A tryptophan sits in a loop of the target, a bacterial mRNA interferase, and the site considered here runs from that loop to the last helix and the tail of the chain. The binder is a helical minibinder of 94 residues.

Target sequence: MVSARVANIRRYGLYWANLDPTRGSEIAKTRPVLVVSPDAMNQRVDTVVVCPLTSQLHPQWASRVACDCDGRPSEVAVDQIRTVSKSRLGKTLGKLDSATAAEVRAVIRLLYAEI

Starting binder: SKLRKLRRLRRQIAKAARDDREARLFFQMALILMPLNQVRKVLRFYKAHPNDPRVRRLAREVAEGRLSPDEFRRKFRRLYNRLRRDFPRYFRDD

Nothing here is measured: both structures and outcomes are computed.

At the start, binder K2, P35, L36 and R73 meet the loop around target W61. Binder L3, L6, R7 and R10 lie against the target's last helix, while R10, I13, R24 and Q28 gather around its terminal I115.

## Mutant 1: M29R

Might M29R make this a weaker binder of the target?

Prediction: Not weaker; far stronger, in fact. Neither methionine nor arginine at this position in binder helix 2 keeps steady contact with the target. Elsewhere, binder D70 gains hydrogen bonds to target S25, though that need not be the cause. The benefit seems indirect, and M29R is carried forward.

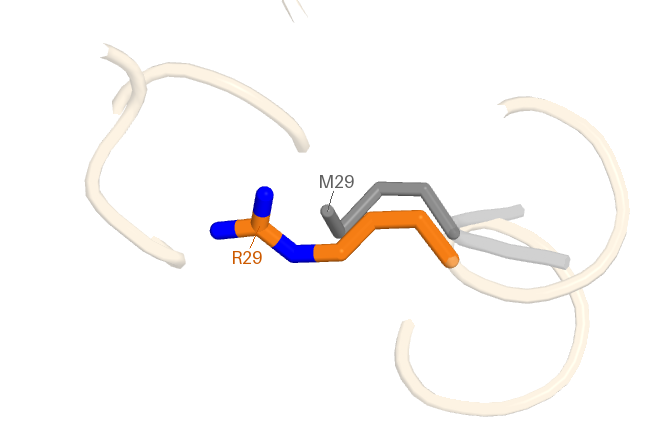
M29R, with the old side chain gray and the new one orange; target residues, blue in close-ups, are too distant to appear here. Each close-up shows one of several predicted models, with close polar atoms joined by dashes; only those that persist from model to model count as bonds in the text.

## Mutant 2: I13V

If I13V is adopted, is it worth keeping?

Prediction: No, binding declines sharply. In binder helix 1, I13 rests against target I115. Valine still reaches it but is one carbon smaller, so it probably covers that hydrophobic side chain less fully. Isoleucine stays.

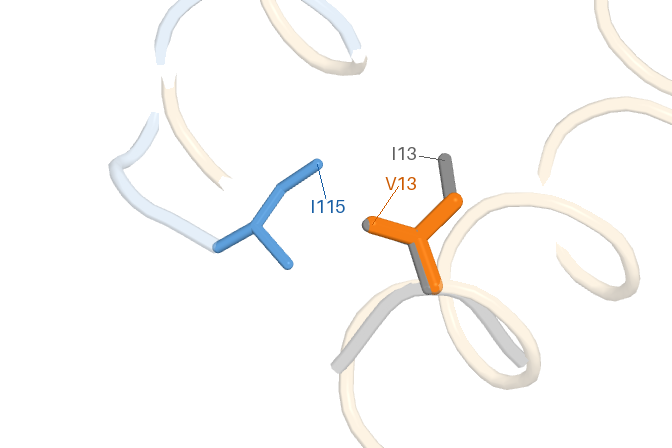
I13V beside target I115.

## Mutant 3: F45Y

What is your verdict on F45Y: a help, a hindrance, or neither?

Prediction: Neither, really. The replacement adds a hydroxyl to a ring in binder helix 3 that has no lasting target contact in either form. It is not kept.

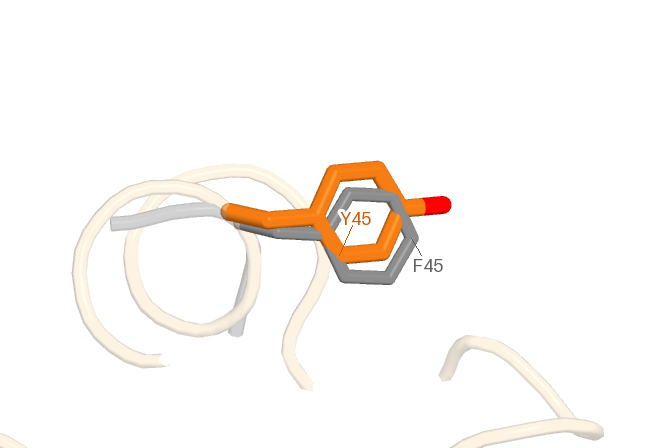
F45Y, with no target residue near enough to draw.

## Mutant 4: Q12E

Does Q12E make this a weaker binder?

Prediction: No, binding is about the same. Neither glutamine nor glutamate engages the target from this spot in helix 1. Binder L36 picks up target A62, while binder D70 loses its hydrogen bonds to target S25. Glutamine stays.

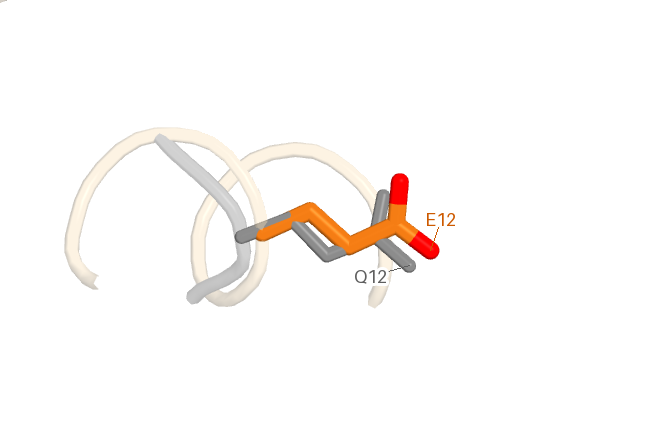
Q12E, with no target residue in range.

## Mutant 5: R18K

Can you tell whether R18K weakens binding?

Prediction: Not weaker, just about equivalent. The replacement preserves a positive charge in a binder loop, where neither side chain settles against the target. Arginine is retained.

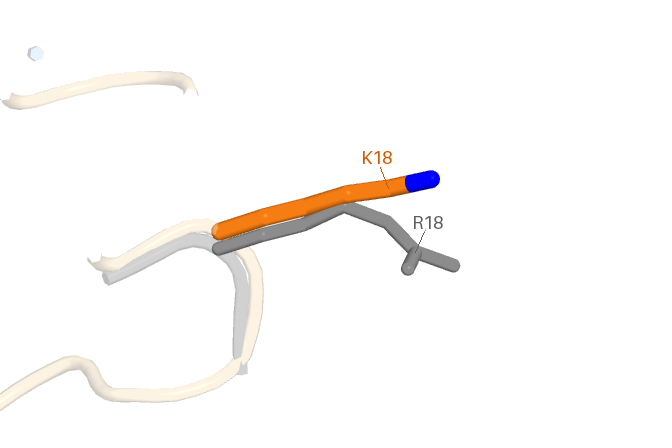
R18K, with no target residue close enough to show.

## Mutant 6: I13S

Would I13S be worth keeping for the sake of binding?

Prediction: No, binding falls steeply. Small, polar serine only grazes target I115, which suggests that the hydrophobic cover from isoleucine matters. Binder R24 and D70 also lose hydrogen bonds to the backbone of target I115 and S25, respectively, and binder I32 leaves target D79. Binder L36 gains target A62, but the mutant is dropped.

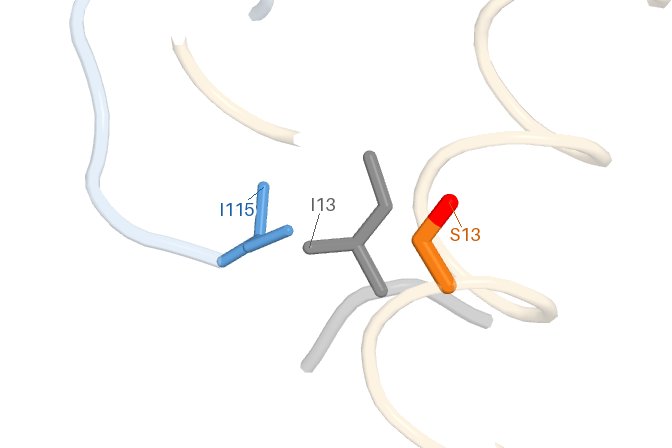
I13S beside target I115.

## Mutant 7: K2R

Is K2R a help, a hindrance, or neither?

Prediction: A hindrance. Early in binder helix 1, lysine donates hydrogen bonds to the backbone of target P59, W61 and R64. Arginine keeps these, adds a bond to the target's H58 backbone and forms a salt bridge with its E75. Its packing shifts from target W61 and A62 to P59, A62 and R64.

The contacts do not readily explain the decline, though lysine's compact charged tip may fit this loop better than arginine's broad one. Lysine stays.

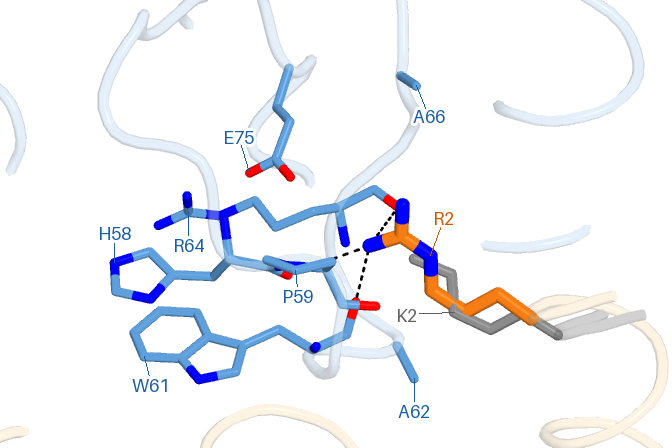
K2R among target H58, P59, W61, A62, R64 and E75.

## Mutant 8: K2I

Does K2I weaken the binder's hold on the target?

Prediction: Yes, it is weaker. Isoleucine lies against target Q60, W61 and A62, but its side chain cannot donate hydrogen bonds to the loop's backbone. Binder D70 also lets go of target S25. Together with K2R, this suggests that the loop prefers both the chemistry and the shape of lysine, which is retained.

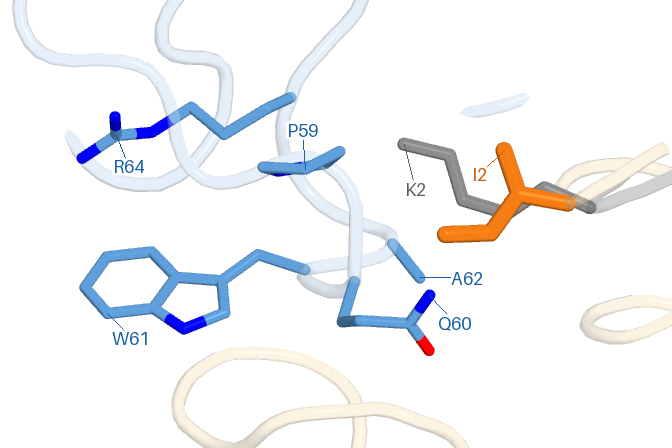
K2I beside target P59, Q60, W61, A62 and R64.

## Mutant 9: L3Q

Might L3Q leave this a weaker binder?

Prediction: Yes, a weaker binder. Leucine in binder helix 1 touches target A106. Glutamine instead meets target V107 and hydrogen-bonds to the backbone of target E103. The new bond probably does not repay the cost of putting a polar group on a hydrophobic patch, and leucine stays.

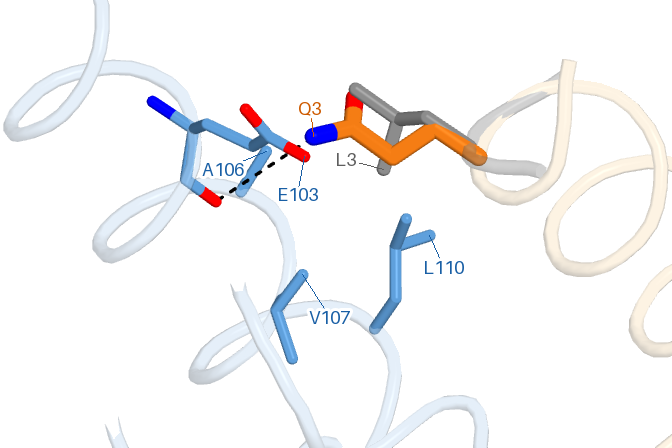
L3Q near target E103, A106, V107 and L110.

## Mutant 10: Q28I

If Q28I is adopted, does it earn its place?

Prediction: No, binding declines greatly. From binder helix 2, glutamine hydrogen-bonds to the backbone of target L111 and A113, where the last helix gives way to the tail. Isoleucine preserves contact with target I115 but loses those bonds, which likely hold the tail in place. Glutamine stays.

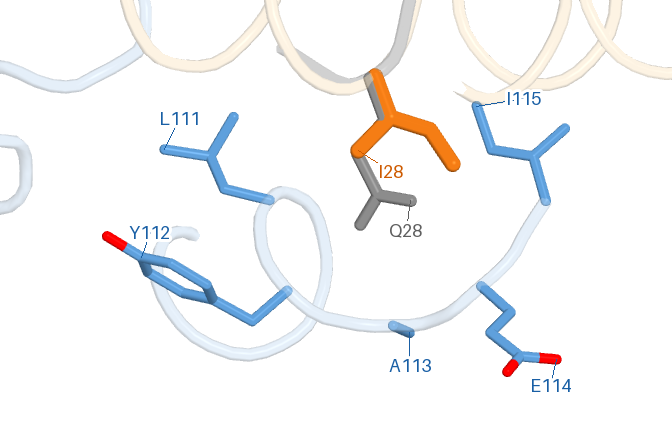
Q28I beside target L111 through I115.

## Mutant 11: D70N

How would you judge D70N: a help, a hindrance, or neither?

Prediction: Neither, really. Aspartate in binder helix 5 touches and hydrogen-bonds to target S25, whereas neutral asparagine makes no stable contact. Those bonds therefore look dispensable, and are a doubtful explanation for the gain from M29R. The replacement is not kept.

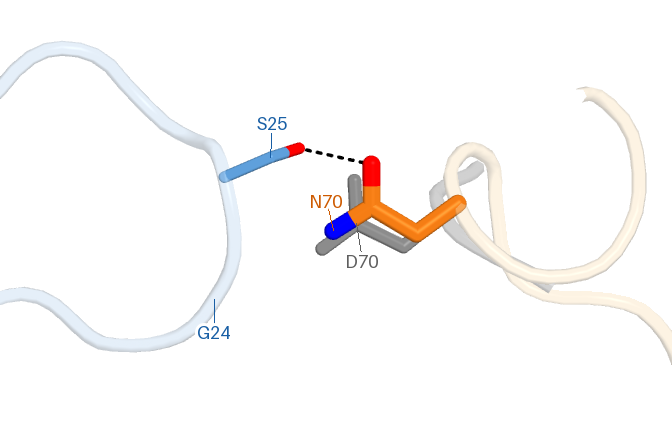
D70N near target G24 and S25.

## Mutant 12: I32H

Does I32H make this a weaker binder?

Prediction: Yes, weaker. In binder helix 2, I32 nestles against target D79, L111 and Y112, and its backbone bonds to target S63. Histidine gives up D79 and S63 while adding a hydrogen bond to the L111 backbone. Binder L6 also loses target L111, so the polar ring may disturb a hydrophobic cluster. Isoleucine remains.

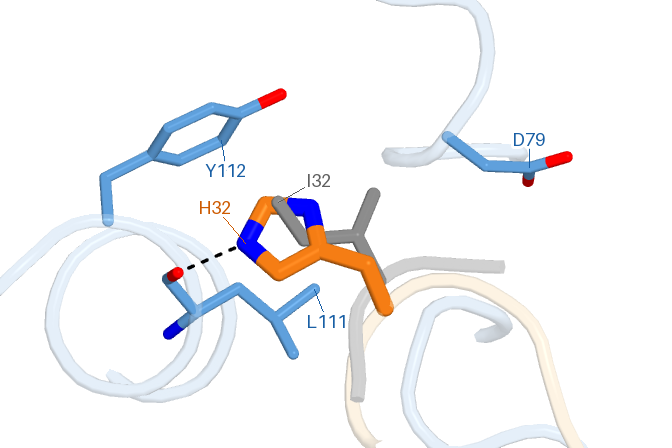
I32H with target D79, L111 and Y112.

## Mutant 13: I13K

Can you say whether I13K weakens binding?

Prediction: Yes, by a wide margin. Where isoleucine meets target I115, lysine would bring a charge to a hydrophobic contact. The mutant cannot be placed reliably on the target, however, so its contacts are unknown. It is discarded.

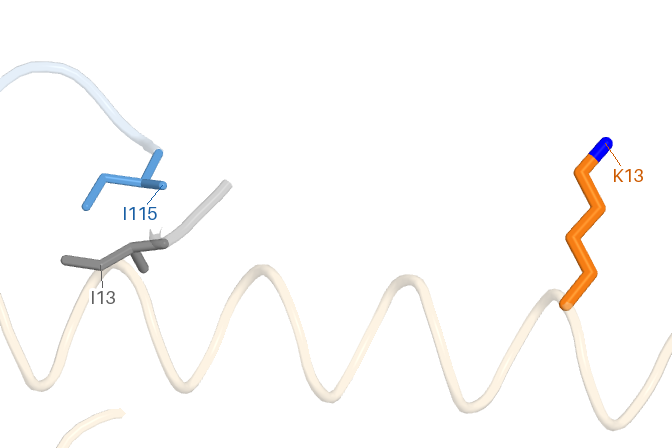
I13K laid onto the earlier design's pose, beside target I115.

## Mutant 14: L6F

If L6F is introduced, is it worth keeping?

Prediction: No, binding drops heavily. Both side chains reach from binder helix 1 to target A62, L110 and L111. With phenylalanine, though, binder I32 loses target D79 and Y112, and binder D70 loses its bond to the target's S25 backbone. The larger ring may wedge the surfaces apart, and leucine stays.

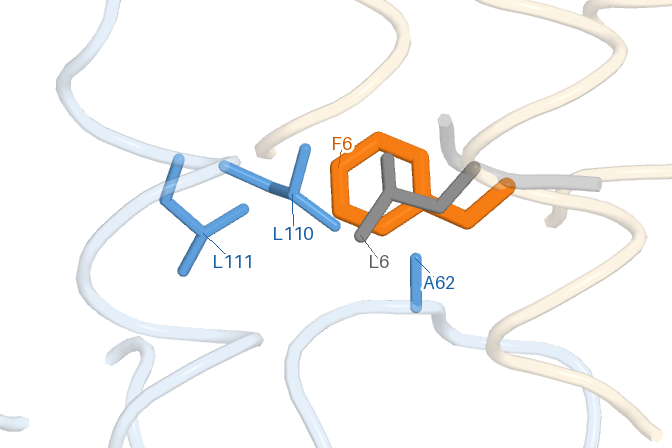
L6F among target A62, L110 and L111.

## Mutant 15: F76W

What is your verdict on F76W: help, hindrance, or neither?

Prediction: Neither. In binder helix 5, the larger tryptophan ring finds no steady target contact, and neither does phenylalanine. The best design so far is unchanged.

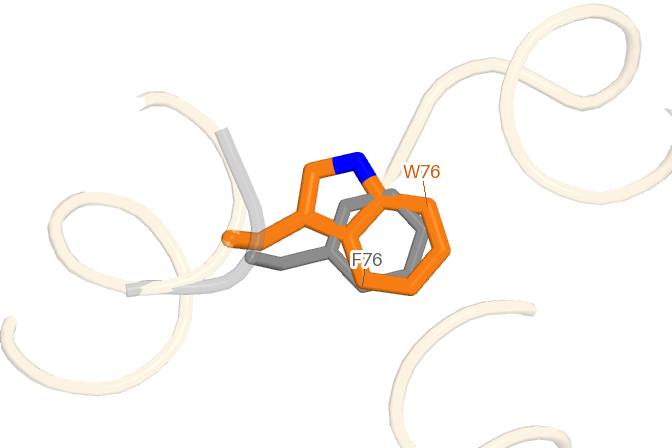
F76W, with no target residue near enough to draw.

## Mutant 16: L9V

Does L9V make this a weaker binder?

Prediction: No, a stronger one, and the replacement is kept. Neither residue at this helix 1 position holds a contact with the target. Binder L36 gains target A62, but it also does so in neutral and poorer mutants, so the contacts leave the gain unexplained.

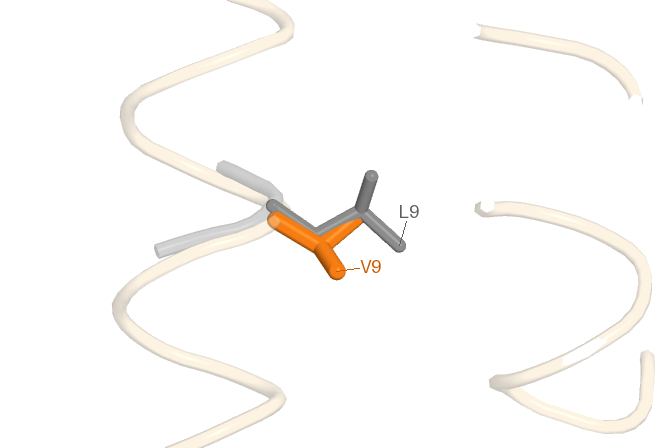
L9V, with no target residue in range.

## What the target wants

The best design overall carries M29R and L9V, and is predicted to bind far better than the start.

Final binder: SKLRKLRRVRRQIAKAARDDREARLFFQRALILMPLNQVRKVLRFYKAHPNDPRVRRLAREVAEGRLSPDEFRRKFRRLYNRLRRDFPRYFRDD

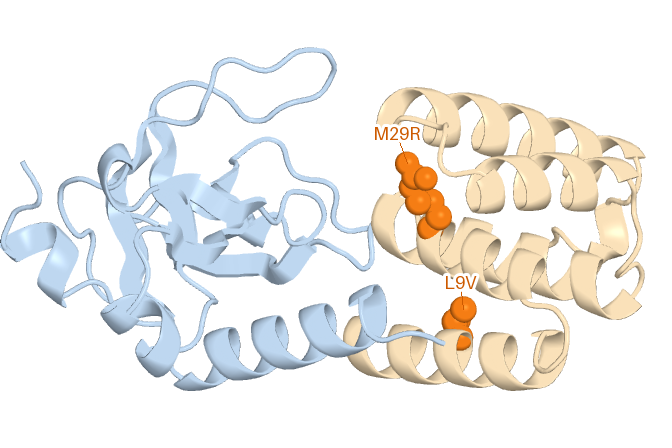
The final complex, with the target pale blue, the binder pale orange and the M29R and L9V side chains as orange spheres.

The predictions favor hydrophobic side chains of closely matched size: binder I13 against target I115, binder L6 among target A62, L110 and L111, binder L3 on target A106, and binder I32 beside target L111 and Y112. They also favor hydrogen bonds to the target's backbone, from binder K2 at the W61 loop and binder Q28 at the end of the last helix. Binder R7, R10, R24, P35, L36 and R73 line the modelled interface too, but their roles are untested.

Away from direct contact, the predictions prefer arginine at binder position 29 and valine at 9, and are indifferent to the replacements tried at 12, 18, 45 and 76, as they are to losing the D70 contact. They argue against shrinking or charging I13, putting a bulky ring at L6, making L3 or I32 polar, or making K2 or Q28 hydrophobic. Even arginine at position 2 is disfavored, so added contacts alone are no reason to expect stronger binding.